# Fitting a Minibinder to an AhpC/TSA Family Protein

How does a small helical protein grip a surface that water already suits? The target, an AhpC/TSA family protein from Chitinophaga, presents loop backbone, serines and charged groups among a few hydrophobic side chains. Each polar group that a binder covers gives up water and needs a partner in return.

Target sequence: MLTKLVVYTALLNALLLPATAQQVALATVDQLEARFAGGGDTTYIVNFWATWCSPCVAELPHFEKFGEAHRGEPVKVLLVSVDARSRLRSKVVPFVKKEQLHSEVLLLNETDQQVYIDRVSPDWSGSLPATLFVNTGKQLRRLQEKEFTYDQLVTTYRSLK

Starting binder, 78 residues: QRFDLDDPSDRRRLKAMFRSARRNPDASPLYQFFYRNADDDELFRLIVKLLRYFAKDEEDFKYLNEFVQDLRKAREAR

The predicted pose of the binder on its target:
Amino acid sequence: MLTKLVVYTALLNALLLPATAQQVALATVDQLEARFAGGGDTTYIVNFWATWCSPCVAELPHFEKFGEAHRGEPVKVLLVSVDARSRLRSKVVPFVKKEQLHSEVLLLNETDQQVYIDRVSPDWSGSLPATLFVNTGKQLRRLQEKEFTYDQLVTTYRSLK
Amino acid sequence: QRFDLDDPSDRRRLKAMFRSARRNPDASPLYQFFYRNADDDELFRLIVKLLRYFAKDEEDFKYLNEFVQDLRKAREAR
Repeated sequence: MLTKLVVYTALLNALLLPATAQQVALATVDQLEARFAGGGDTTYIVNFWATWCSPCVAELPHFEKFGEAHRGEPVKVLLVSVDARSRLRSKVVPFVKKEQLHSEVLLLNETDQQVYIDRVSPDWSGSLPATLFVNTGKQLRRLQEKEFTYDQLVTTYRSLK
Repeated sequence: QRFDLDDPSDRRRLKAMFRSARRNPDASPLYQFFYRNADDDELFRLIVKLLRYFAKDEEDFKYLNEFVQDLRKAREAR
């Protein structure tokens, strides 16, 4: 009797634990900038992507490999989706689960595309894929509108010092 | 017959051209427009930003993004 009750209580408690599925947090440009400012000598590699952008999707494995290979270094990969906020549950969350993305994923919480594009970089056309390299401690900010290979990511990261 | 970003009639013509290309994925007229009117990187970027303002939904954004990538590749190959 007691042994069966303990088993049921343990199983019930396991079912009450929150599912720790991959989560996609919302972030404004102000929140991203505050993150960069607070990062010291950390290099942020900010990949802007969308579920509808085939070359963005094609390069994501290279960013995942980069993040894994550089674990413990002062570098952080952020995967920032520019999908519409209304697509969070129907497109972005299912995509992140399907692709098993391990890097931190954010959905950009901005309503005016022209404002956020210019705030990220005045030289950005808004086209994807685009990667922003930021290191506030080194006063470094560079946007590149290109699809990256793994080797290009490594070469670019090393060139930033 | 130069394109003027500040001329509302030129902006309306560009919008109509984008809508036409969106209905028919063969974007040859829109490519020719860029070749004739966006001869430096700054003007190219400004016209792309204007086209993004015309985009209404994900399909428009996807089309515009693919078009711009193809156009950049073609310009680099020259």

All structures here, and all verdicts on whether binding rises, falls or holds, are computed rather than measured. Each mutant is made from, and compared with, the best design so far, called the template.

## 1. R36A, R52F, E58D

What happens when R36A and R52F remove arginines from the binder and E58D shortens an acid?

Result: The mutant underperforms in silico and is set aside. On helix 3, binder R52 hydrogen-bonds to target Q113 and the G126 backbone and touches I117. F52 cannot make those bonds and lies against G126 and S127. On helix 4, E58D trades a salt bridge with target R87 for a hydrogen bond to the A84 backbone. Binder position 36 has no lasting target contact.

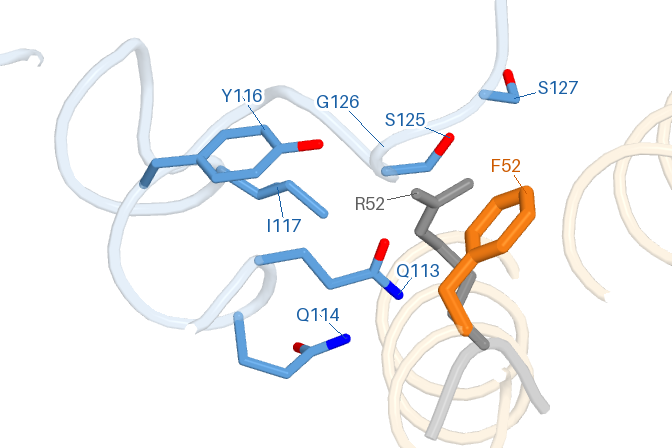
R52F near target Q113, I117, G126 and S127, with the old side chain gray, the new one orange and target residues blue. Throughout, dashed lines are the polar contacts of just the one model drawn; the text goes by what most predictions agree on, which may be fewer bonds.

## 2. R13A, R52F, E58D

How do R52F and E58D fare alongside R13A, on helix 1?

Result: This mutant is also inferior by the score, so the starting design stays. Binder F52 and D58 repeat their exchanges of contacts, while neither R13 nor A13 engages the target. No single edit can be blamed.

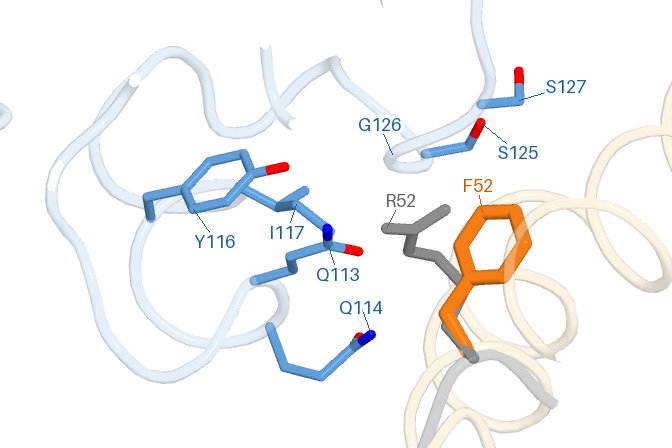
R52F beside target Q113, G126 and S127.

## 3. S28A, R52F, E58D

And if S28A, on helix 2, accompanies R52F and E58D?

Result: The mutant outperforms the template in silico, and all three edits carry forward. Binder F52 and D58 sit as in the earlier mutants. Binder R72 gains a hydrogen bond to target S127, as it also does in mutant 1, and a backbone hydrogen bond to target Q114 passes from binder K49 to Y53. Position 28 has no persistent target contact, so the interface offers no clear explanation for the reversal.

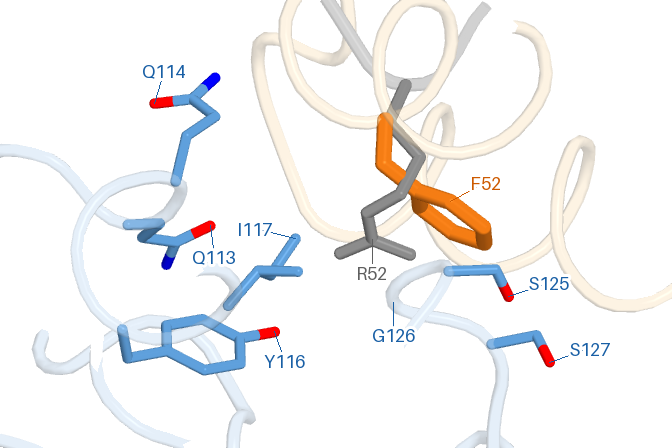
R52F with target Q113, Q114, G126 and S127.

## 4. R45K

Can one positive side chain stand in for another in R45K?

Result: By the score, the mutant is far inferior and is dropped. Binder R45, on helix 3, hydrogen-bonds to the target P122 backbone and lies along D123, W124 and S125. Lysine keeps only the S125 contact, suggesting that arginine's reach and flat guanidinium group matter beyond its charge.

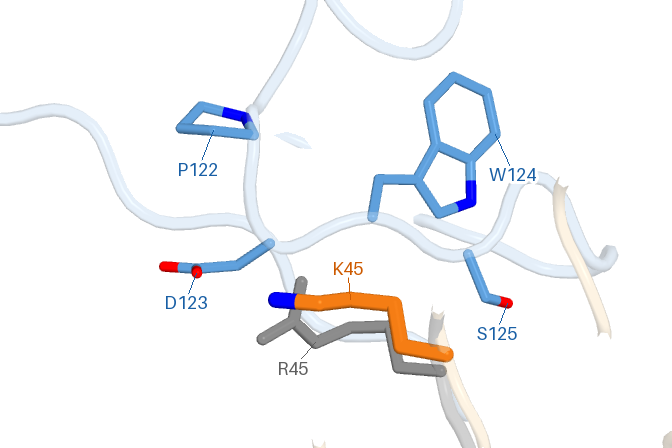
R45K beside target P122, D123, W124 and S125.

## 5. R45M, Y53F, D58N

What follows when R45M and D58N remove charges and Y53F removes a hydroxyl?

Result: The mutant underperforms heavily in silico, and the template stands. In the template, binder R45 and D58 hydrogen-bond to the target backbone at P122 and A84, and binder Y53 to target D118. Methionine and phenylalanine side chains cannot supply such bonds, but the mutant cannot be placed reliably, so the cause remains uncertain.

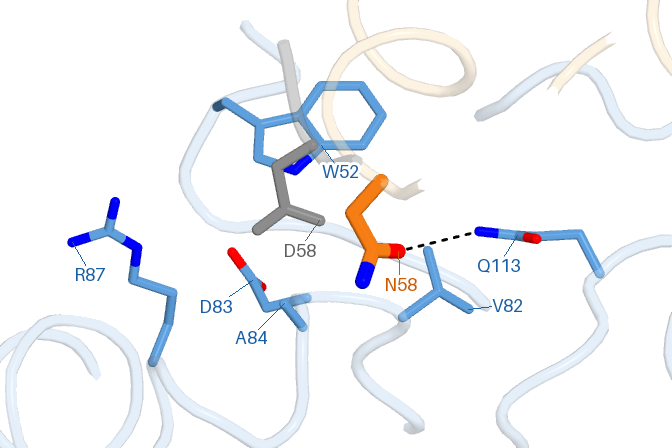
D58N near target W52, D83, A84 and R87.

## 6. F52L, Q69V, R72E

How does the site respond to the smaller side chains of F52L and Q69V, plus the charge reversal R72E?

Result: This combination is far inferior by the score and is discarded. Binder L52 touches target G126 but loses S127, and binder V69 only grazes target L128, whose backbone Q69 hydrogen-bonds. R72E gives up hydrogen bonds to target S125 and S127 and a salt bridge with E145. Charge repulsion may contribute, though the edits are not separated.

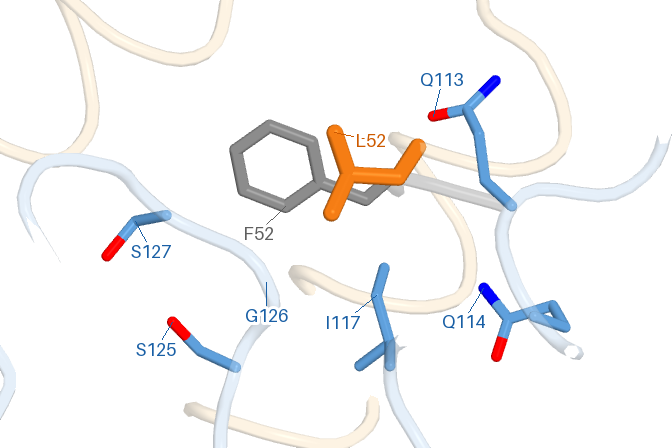
F52L beside target I117, G126 and S127.

## 7. A55E

Does A55E, which puts an acid in a binder loop, make a difference?

Result: It underperforms by a wide margin in silico, so alanine stays. Binder A55 has no stable target contact, and the mutant yields no trustworthy bound arrangement. Contacts do not explain this loss; the added charge or bulk may be unwelcome.

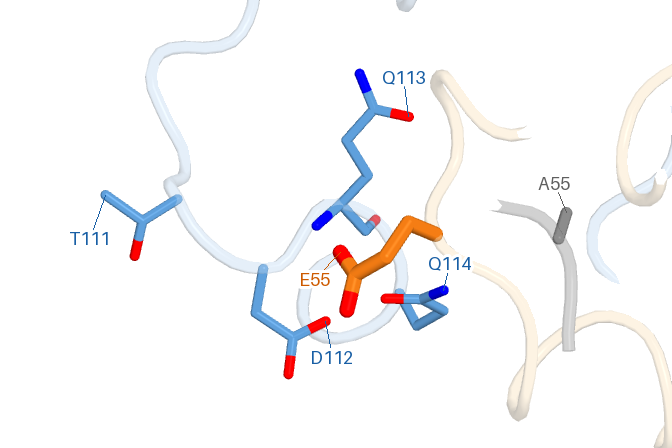
A55E laid onto the earlier design's pose, near target T111, D112, Q113 and Q114.

## 8. F61M

What comes of exchanging a rigid ring for a flexible chain with F61M?

Result: The mutant is superior by the score and becomes the template. On helix 4, binder M61 meets target W52 and Q113, just as F61 does. Methionine may mould better to that surface, though unchanged partners cannot establish this. The gain comes even as binder R45 loses contact with target W124 and binder Y53 loses its backbone hydrogen bond to target Q114.

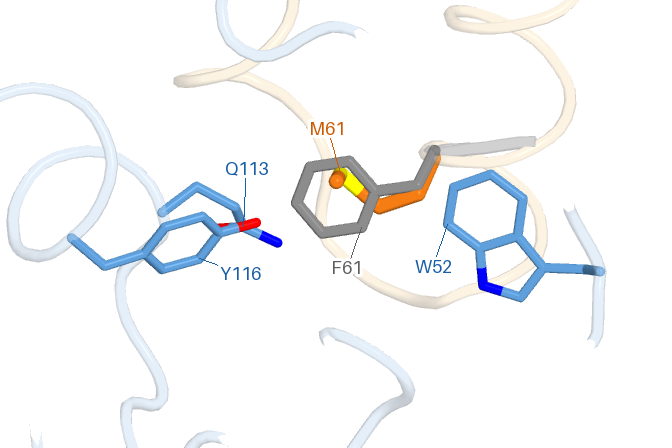
F61M with target W52, Q113 and Y116.

## 9. Q69H

What does an imidazole do on helix 4, in Q69H?

Result: The mutant is about level by the score, and the template is kept. In this template, binder Q69 rests against target P55. H69 finds no lasting partner, while binder N65 gains a hydrogen bond to target S127. The P55 contact appears dispensable or readily offset.

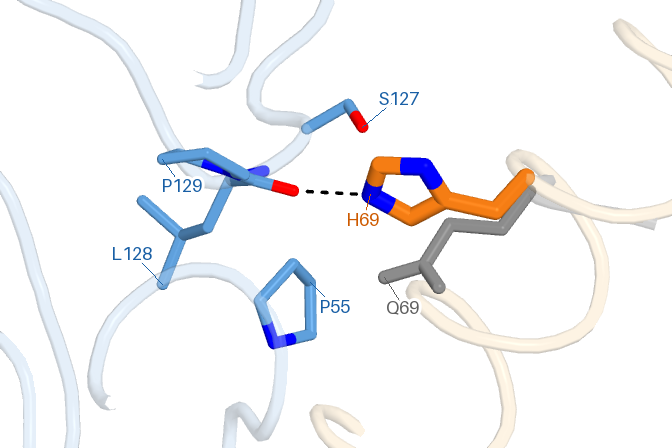
Q69H near target P55, S127 and L128.

## 10. K49L

Suppose K49L makes a helix 3 position hydrophobic: what then?

Result: In silico the mutant underperforms severely, and lysine is retained. Binder K49 forms a salt bridge with target D118, hydrogen-bonds to the P122 backbone and leans on I117 and S125. Leucine offers hydrocarbon without the charged tip, which may be why no dependable complex emerges.

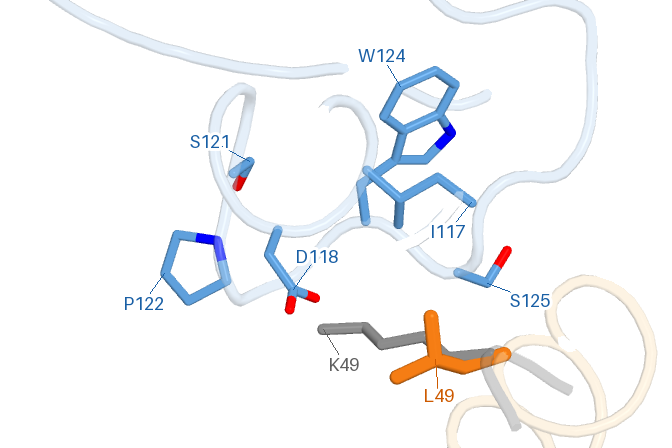
K49L among target I117, D118, P122 and S125.

## 11. F52W

How does a larger aromatic group fare, in F52W?

Result: It is far inferior by the score, so F52 remains. The binder's new tryptophan still touches target G126 and S127 and adds a hydrogen bond to the S125 backbone. Despite other gains, however, binder K49 loses its hydrogen bond to target P122, and binder Y53 its bond to target D118. The bigger ring seems to unsettle its neighbours.

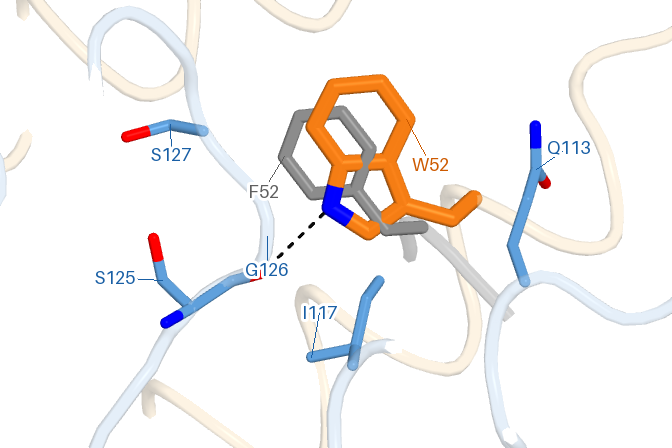
F52W beside target S125, G126 and S127.

## 12. Y31M, N37H, Q69H

What if Q69H is joined by Y31M and N37H on helix 2?

Result: The mutant roughly ties in silico and is not adopted. Binder positions 31 and 37 have no regular target partner before or after, and Q69H again gives up target P55. These positions appear tolerant of these edits.

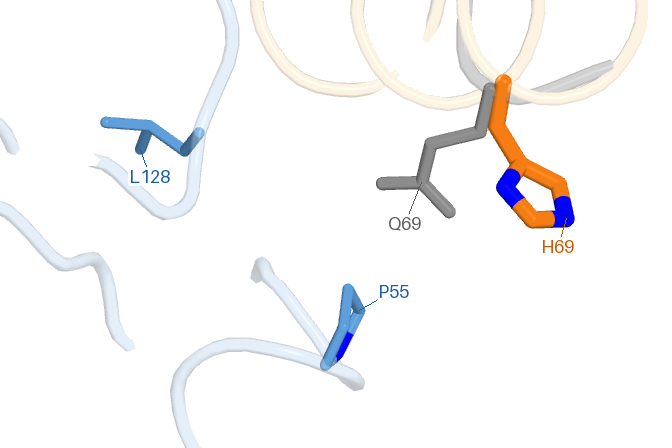
Q69H near target P55 and L128.

## 13. K49S

Does a small polar side chain serve in K49S?

Result: By the score this mutant is far inferior, leaving the template unchanged. Serine lacks the charge and reach with which binder K49 engages target D118 and P122, and the mutant's placement is uncertain. Taken with leucine, this suggests that the position needs a long, positive side chain.

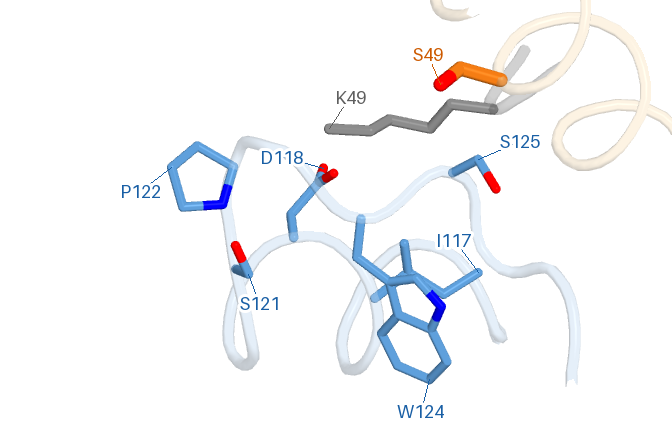
K49S among target I117, D118, P122 and S125.

## 14. N65E

What happens when N65E replaces a helix 4 amide with a longer acid?

Result: The mutant greatly underperforms in silico and is rejected. Binder N65 nestles against target W52 and L128 and hydrogen-bonds to the L128 backbone. No reliable model shows where E65 goes, but its length, charge and lack of a side-chain hydrogen-bond donor could each fit poorly.

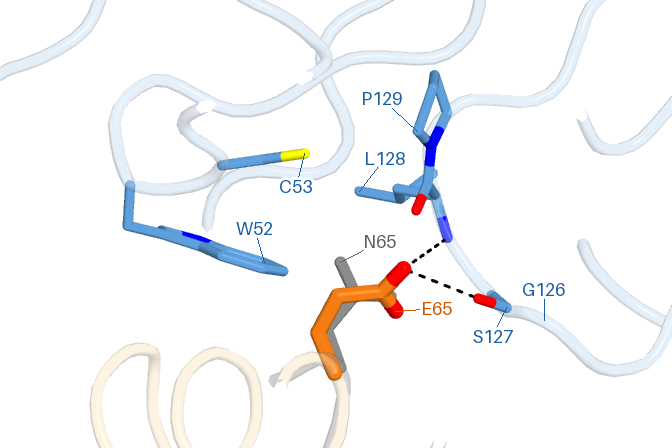
N65E beside target W52, S127 and L128.

## 15. Y53M, M61F, K62S

How do Y53M and K62S combine with a return to phenylalanine, M61F?

Result: The mutant is far inferior by the score, and none of its edits is kept. Binder M53 still touches target Q114 but lacks tyrosine's hydrogen bond to D118. Binder F61 and S62 both keep contact with target W52, while binder K49 lets go of target I117 and P122. Lost polar bonds and the reversal of F61M may both contribute.

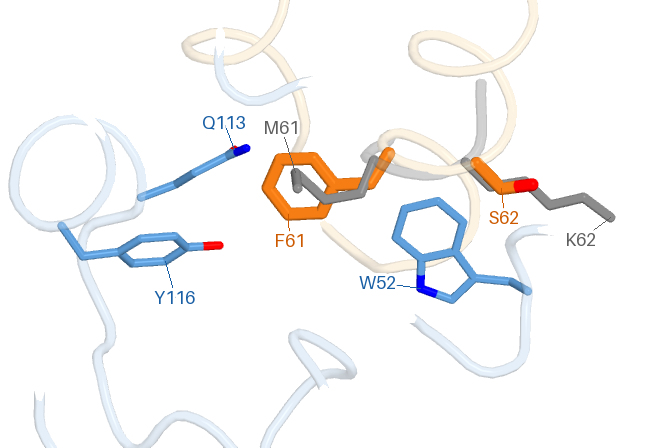
M61F and K62S with target W52, Q113 and Y116.

## 16. D58I

Binder D58 sits near another acid, target D83, so what does the uncharged replacement D58I do?

Result: It underperforms sharply in silico, and aspartate stays. Binder I58 touches target W52 and R87 but forfeits the hydrogen bond to the A84 backbone. Aspartate's polar fit apparently outweighs any repulsion.

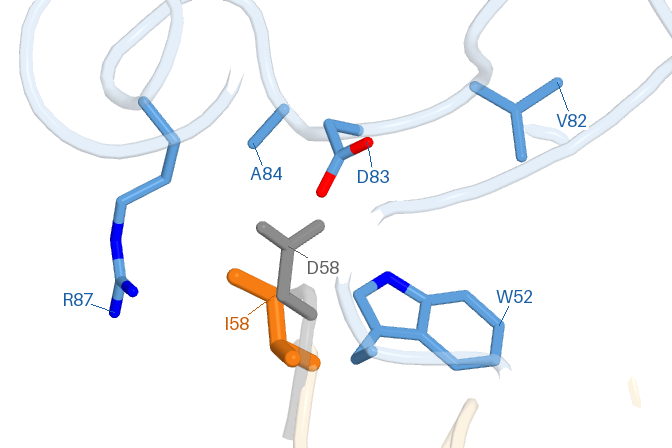
D58I near target W52, D83, A84 and R87.

## What does this target want?

The best design is mutant 8, which carries S28A, R52F, E58D and F61M. It outperforms the start in silico and has a confidently predicted interface.

Final sequence: QRFDLDDPSDRRRLKAMFRSARRNPDAAPLYQFFYRNADDDELFRLIVKLLFYFAKDDEDMKYLNEFVQDLRKAREAR

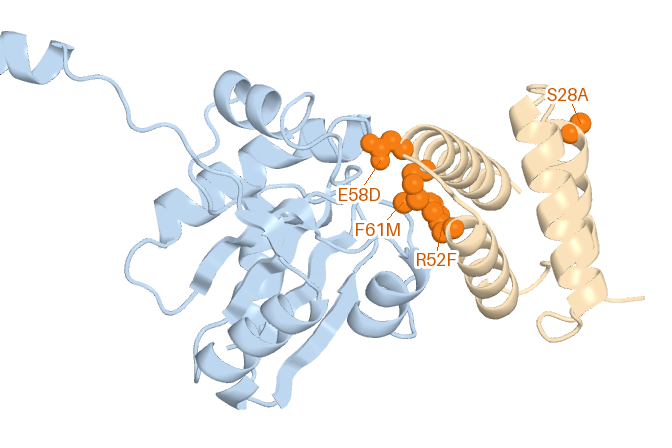
The final complex, with the target pale blue, the binder pale orange and side chains that differ from the start as orange spheres.

On binder helix 3, the predictions favor arginine at 45 for the target's P122 backbone, and lysine at 49 for that backbone and D118. Against target G126 and S127, they prefer phenylalanine at 52 to tryptophan. On helix 4, they favor aspartate at 58, methionine at 61 and asparagine at 65 around target W52, with the short polar side chains bonding to the target backbone at A84 and L128. Binder Y53 and R72 supply partners for target D118 and E145, although they are edited only in combinations. Binder position 69 accepts glutamine or histidine.

The predictions argue against shortening binder R45, neutralizing K49, enlarging F52, making position 58 hydrophobic, or placing glutamate at 55 or 65. Overall, they favor positive side chains facing target D118 and E145, flexible packing against target W52, and hydrogen bonds that reach the target's loop backbone.